The starting design is a 65-residue minibinder that rests two helices against its target, a DUF4180 domain-containing protein from Bacteroidales.

Target sequence: MKEKSIISHQADGQTFLEVLSEKQFIGSVQDALDLIGEFFGQYYDGIIIHEHSISPRFFELKTRLAGDILQKFSNYHLRLAIVGDWSKYTSHSLAAFIVESNRGRMVNFATSTEEAVALLSRFK

Starting binder: PSAQLNRFIMVLAAFLVLAAAIFYHQIEKRGSSPEDLREKEELEEQMEEYLEVWRQARRELEALQ

Predicted structure:
């Protein structure tokens, strides 16, 4: 039963839910969707996750899962922040992606929960 | 394509880039065999493809707003 904790953060009238996990989410977008569904009836503006909680096998390319993800995201208007140590990665593609993504509001890469809340709350 | 669809595509592409980058990093820790270098090159190509999908979805979303 030691799986996940949820911490709520408030900033500028917006609510962001932080997901803490001792274990990695193994390759399952359904686990993320189940988490979002656990808060049915609650209002929230975005999700914060930590990089160490993401399995490298996060995505198996199955059309059913893609359809489920699409339907859930269309219902929640979700924004996402991922907290991690990005300096350890040497990939040029990831470096470019982080810069470009952080100019917007859909996906942000942060080095702390506090920074994640600040980045997500830049837009209302 | 709707604004909701393009937002979904951007989030999906972000996870795919990140997953590939984590695999890339794990291979870097193993060493520099010819097989390791080939796997890293393939992962970099995959990330570039996902990044272009992300950029296209961003352009579509901006055009709707």
């Amino acid at each position: 039963m030691k799986e996940k904790s949820i911490i709520s953060h408030q900033a500028d009238g917006q609510t962001f839910l932080e997901v803490l996990s001792e274990k990695q989410f193994i390759g399952s977008v359904q686990d993320a969707l189940d988490l979002i569904g656990e808060f049915f009836g609650q209002y929230y503006d975005g999700i914060i996750i930590h990089e160490h909680s993401i399995s490298p096998r996060f995505f198996e390319l199955k059309t059913r899962l893609a359809g489920d993800i699409l339907q859930k995201f269309s219902n929640y208007h979700l924004r996402l922040a991922i907290v991690g140590d990005w300096s350890k990665y040497t990939s040029h593609s990831l470096a470019a992606f982080i810069v470009e993504s952080n100019r917007g509001r859909m996906v942000n890469f942060a080095t702390s929960t506090e920074e994640a809340v600040a980045l997500l709350s830049r837009f209302k | 394509p709707s604004a909701q669809l393009n937002r979904f595509i951007m989030v999906l592409a972000a996870f795919l880039v990140l997953a590939a980058a984590i695999f890339y990093h794990q291979i870097e820790k193993r060493g520099s065999s010819p097989e390791d270098l080939r796997e890293k090159e393939e992962l970099e190509e995959q990330m570039e493809e996902y990044l272009e999908v992300w950029r296209q979805a961003r352009r579509e979303l901006e055009a709707l707003q």

Helix 1 lays mostly nonpolar side chains across a hydrophobic surface that includes target F58, L80 and F97. From helix 2, binder E44 hydrogen-bonds to target S91 and S93, and binder W54 lies against target F97. Below, residues belong to the binder unless marked as the target's. All structures and binding outcomes here are computed, and none has been measured.

The first candidate carries F15L, which is predicted to make binding stronger. Leucine keeps the ring's contacts with target F58 and L80, while nearby A19 and A20 gain contacts with target F58 and F59, respectively. The smaller side chain may let helix 1 settle more closely. F15L is kept.

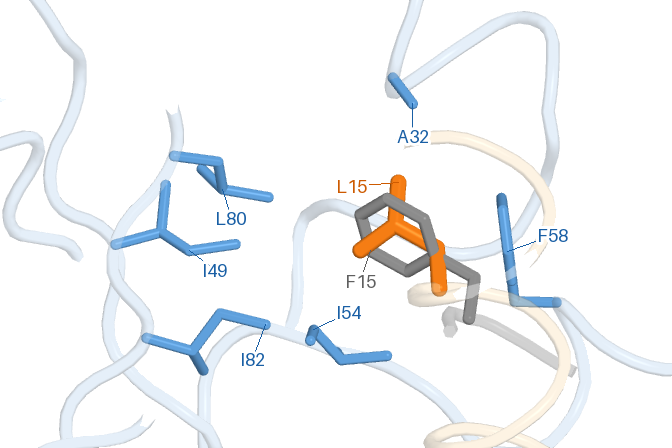
F15L beside target F58 and L80, with the old side chain gray, the new one orange and target residues blue. The close-ups each come from a single predicted structure, whose polar contacts are dashed; a bond that most other predictions lack is treated as absent in the text.

Together, F8A and L51T render the binder more potent in the model. A8 still touches target L70 but gives up target L33, F73 and L78, while T51 stays against target F97. Less bulk may ease the fit, though neither substitution is tested alone. Both are carried forward.

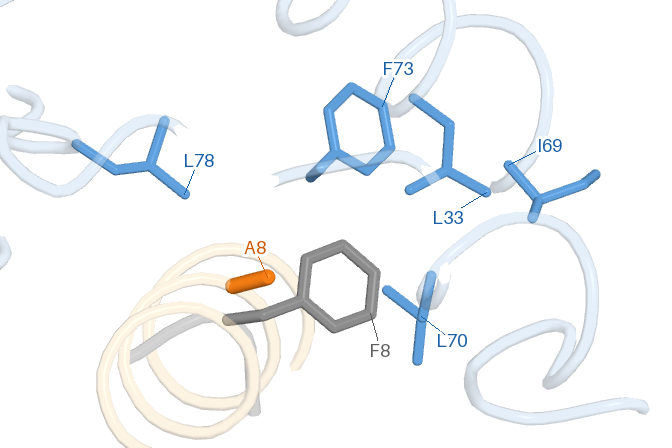
F8A among target L33, L70, F73 and L78.

With R7K, L12I, V17A and R58K, the predicted interaction suffers. K7 loses target L78, I12 trades target L65 for F73, A17 no longer reaches target F97, and K58 drops a salt bridge to target E100. Thinner hydrophobic packing is one plausible cause. The set is discarded.

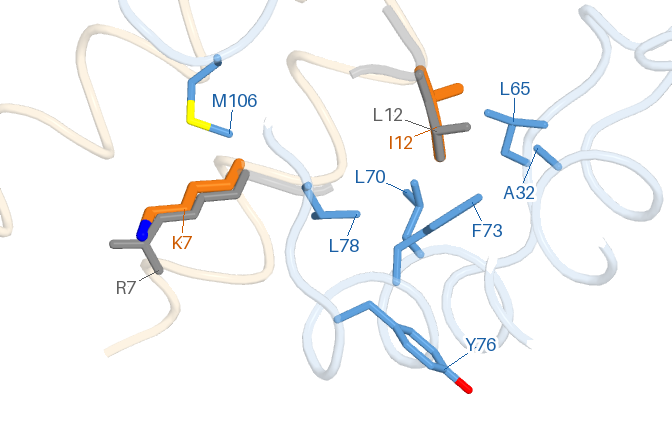
L12I and R7K near target L65, F73, L78 and M106.

The L16S and I22V variant's modelled engagement likely remains steady. S16 lets go of target F58, and V22 keeps target Y89 but loses target I54 and P56. The contacts do not explain why these losses cost so little. The best design so far is unchanged.

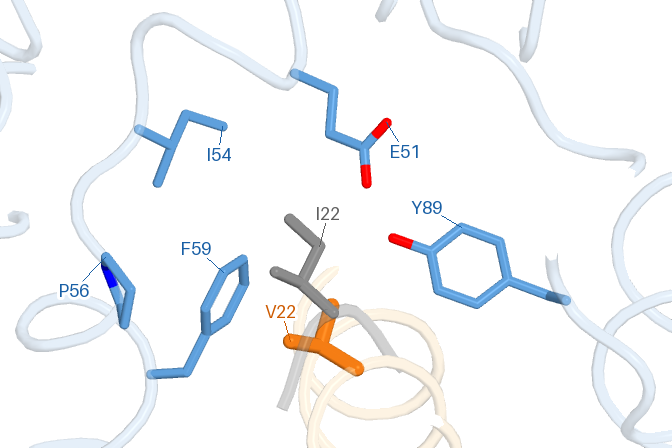
I22V with target I54, P56 and Y89.

The H25Q candidate is classed as neutral for predicted affinity. Histidine lies against target K88 and Y89. Glutamine keeps the latter contact and hydrogen-bonds to target K88 and T90, perhaps an even exchange along this loop. H25 stays.

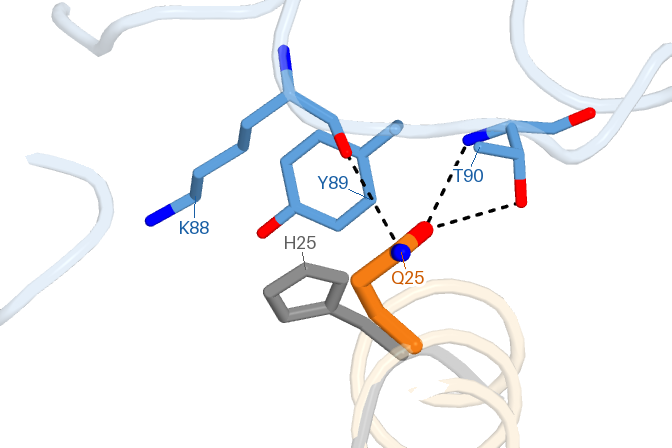
H25Q beside target K88, Y89 and T90.

Combining Q4P, A20L, F23I and Q26E would, on this prediction, strengthen binding. P4 touches target S74 without glutamine's hydrogen bond to its backbone, L20 remains on target F59, I23 shifts from target P56 to F59, and E26 leaves target P56. Proline often suits the start of a helix, but no single substitution can take the credit. All four are kept.

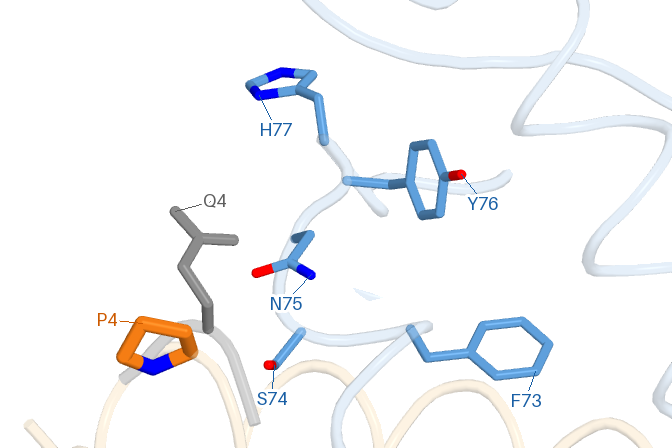
Q4P near target S74 and N75.

V17E renders the binder far less potent by prediction. Valine sits against target F97, whereas the variant cannot be placed reliably on the target. Burying a carboxylate beside an aromatic ring probably strips away its water without supplying a partner. V17 is retained.

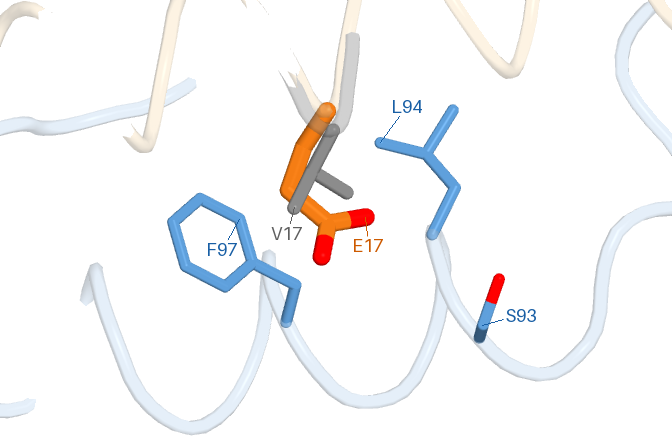
V17E with target S93, L94 and F97.

The modelled interaction of the W54K variant suffers greatly. Tryptophan covers target F97, E100 and S101, while lysine reaches only target F97 and S101, forming no salt bridge despite its charge. A thin, flexible chain seems a poor substitute for the broad ring, so W54 stays.

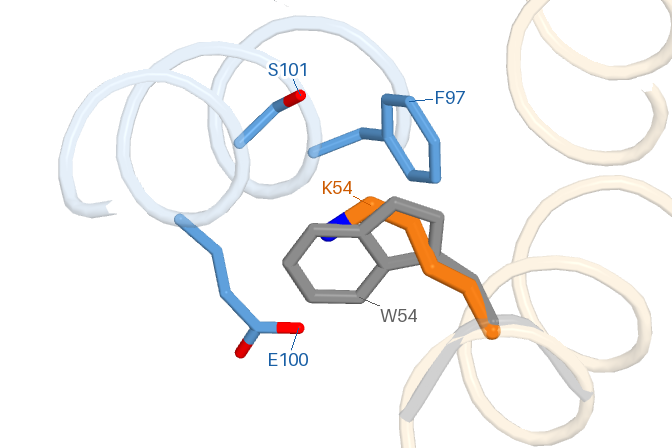
W54K against target F97, E100 and S101.

With R7W, L16F, A19V and I22Y, computed engagement likely fades. W7 adds a hydrogen bond to the backbone of target L78, F16 keeps the same partners, and V19 adds target P56. However, Y22 loses target I54 and Y89, and L15 loses target L80. The combined bulk may displace the helix, and none is adopted.

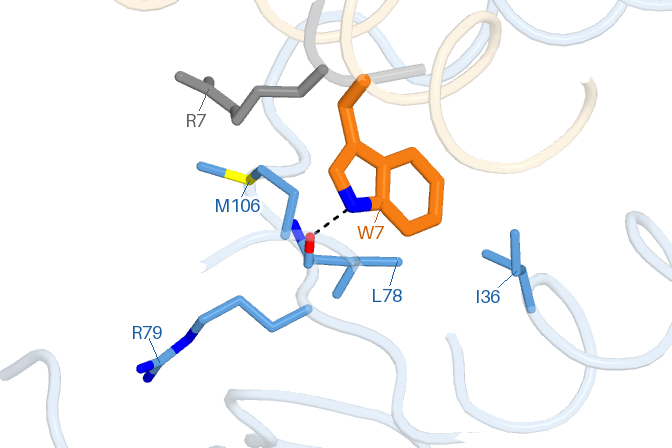
R7W near target L78 and M106.

The pairing of L15F and E44Y is classed as strongly reducing predicted affinity. No dependable binding position emerges. Tyrosine probably cannot reproduce glutamate's hydrogen bonds to target S91, S93 and the adjoining backbone. Since the starting design docks with F15, E44Y is the likelier main cause. Both are rejected.

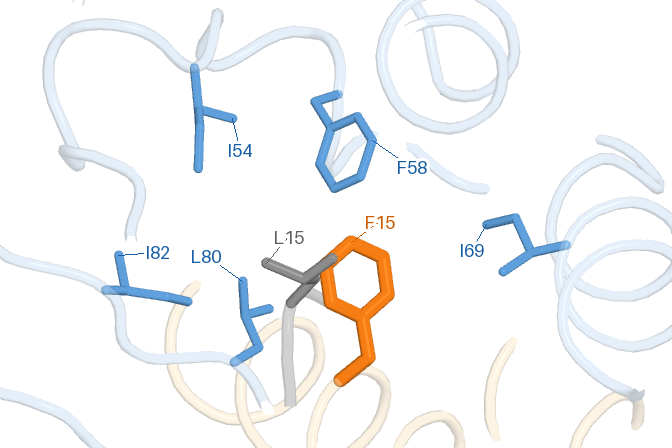
L15F among target F58, L80 and I82.

H25Q with E35G is expected to make binding far weaker. The model finds no convincing placement, although E35 has no stable target contact to lose. H25Q alone is neutral in an earlier design, which suggests that glycine destabilizes helix 2, but the contacts cannot settle this. Neither is kept.

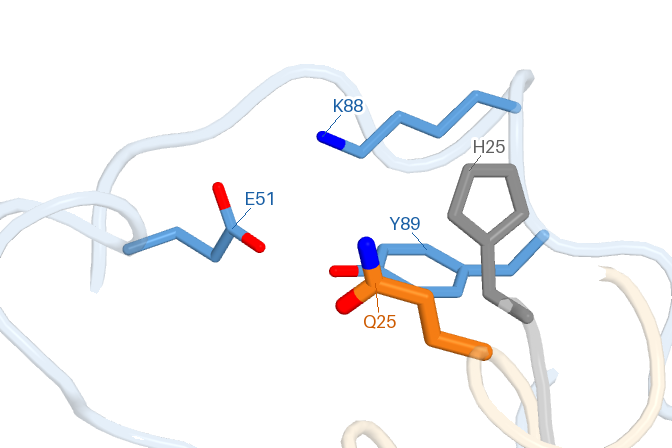
H25Q near target K88 and Y89, with the variant laid onto the earlier design's pose.

I23L and R58K leave the binder's predicted potency about the same. L23 keeps target F59 and adds target P56, while K58 loses the salt bridge to target E100. Either that bridge matters little or the added packing offsets it. The best design so far stands.

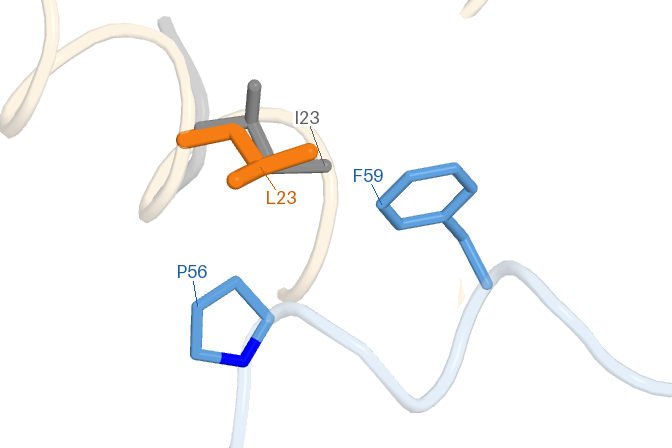
I23L beside target P56 and F59.

With R7V, V11D, E28Q and R55H, the computed interaction suffers. V7 gains target Y76 and H77, and D11 hydrogen-bonds to target Y76 but brings charge beside nonpolar target L80. Q28 loses the hydrogen bond to target T90, and positions 55 and 58 both lose salt bridges to target E100. Buried charge and lost polar pairs may each contribute, and the set is dropped.

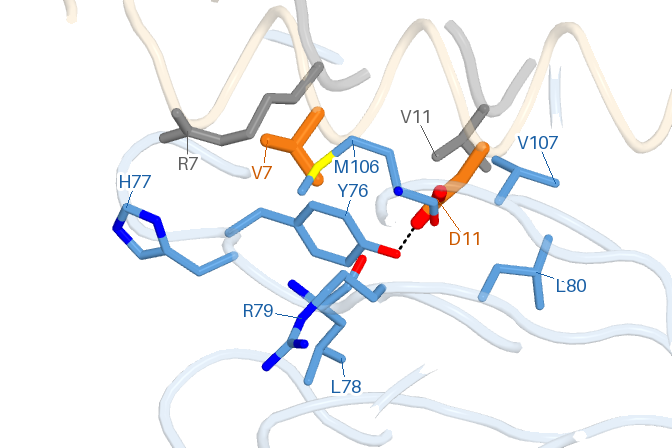
V11D and R7V among target Y76, L78, L80 and M106.

The L20A and E26Q variant's modelled engagement likely intensifies. Both substitutions restore starting residues. A20 still meets target F59, Q26 grazes target P56, and A8, I9 and V11 gain target S74, L70 and V107, respectively. Removing bulk or charge may seat helix 1 better, and both are carried forward.

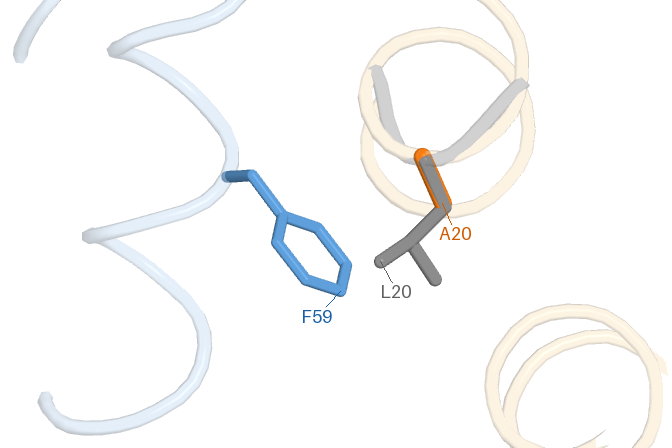
L20A beside target F59.

The candidate with V11S and A19S is classed as lowering predicted affinity. Valine rests on target L78 and V107, whereas S11 only brushes target L80 and V107. S19 remains against target F58 and F59. Hydroxyl groups probably suit these oily sites poorly, and neither is adopted.

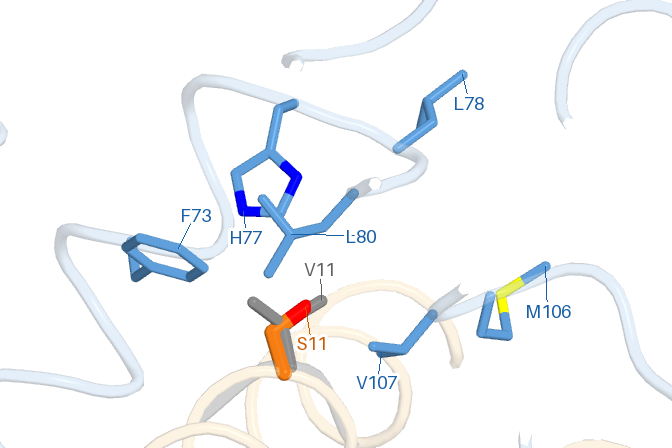
V11S near target L78, L80 and V107.

On this prediction, I23P would make binding much weaker. Isoleucine contacts target P56 and F59, but proline scarcely reaches the former. Lacking an amide hydrogen, proline this far into a helix probably distorts it. I23 stays.

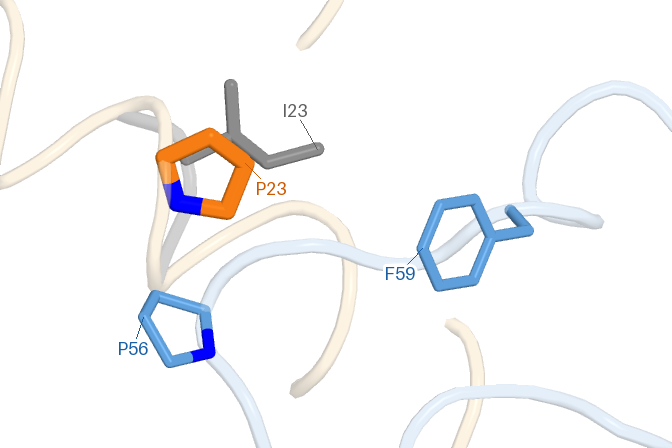
I23P with target P56 and F59.

P4E and A21Y render the binder much less potent in the model. E4 still touches target S74. Where alanine meets only target L94, Y21 adds hydrogen bonds and packing around target S91 and S93, yet I22 loses target Y89 and Y24 loses target S91. The large ring may wedge its neighbors away from the loop. The pair is discarded.

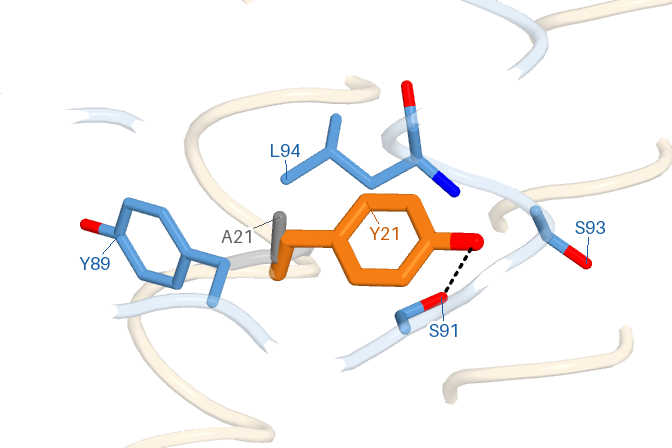
A21Y among target Y89, S91, S93 and L94.

The predicted interaction of the H25Q and E44F variant suffers severely, and its position on the target becomes uncertain. Phenylalanine cannot make glutamate's hydrogen bonds to target S91 and S93. Together with the E44Y candidate, this points toward position 44, although it is never changed alone. Neither substitution is kept.

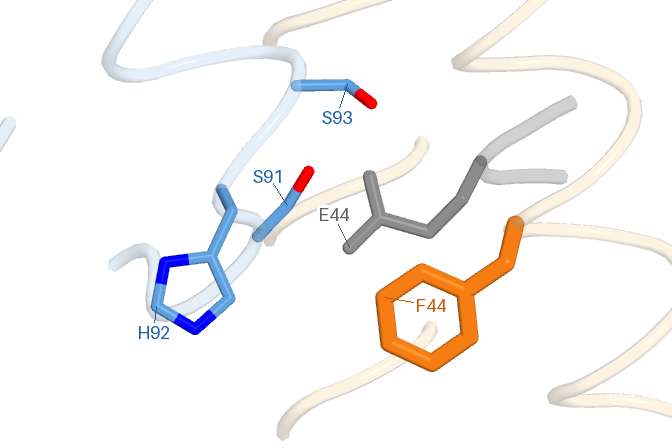
E44F near target S91, H92 and S93, with the variant laid onto the earlier design's pose.

The best design overall is the candidate produced by L20A and E26Q. It differs from the start by Q4P, F8A, F15L, F23I and L51T, and is predicted to bind far better, with a confidently modelled interface.

Final binder: PSAPLNRAIMVLAALLVLAAAIIYHQIEKRGSSPEDLREKEELEEQMEEYTEVWRQARRELEALQ

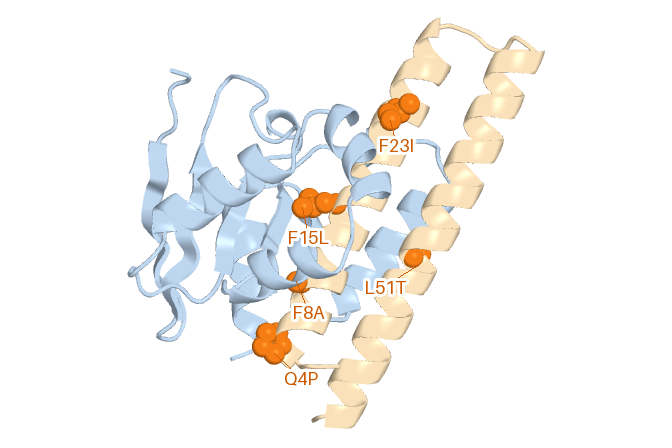
The final complex, with the target pale blue, the binder pale orange and side chains that differ from the start as orange spheres.

Against this target, the predictions favor an unbroken helix 1 with a nonpolar face of moderate bulk: valine at 11 against target L78 and V107, leucine at 15 against target F58 and L80, valine at 17 against target F97, and isoleucine or leucine at 23 against target F59. Alanines at 8, 19, 20 and 21 appear to allow close seating, though that evidence comes from combined substitutions. On helix 2, they favor tryptophan at 54 over target F97 and, less certainly, glutamate at 44 to hydrogen-bond with target S91 and S93. They disfavor charged or polar groups at 11 and 17, large rings at 21 and 44, proline at 23 and possibly glycine at 35. Extra contacts from a larger side chain seem not to help when its neighbors lose theirs.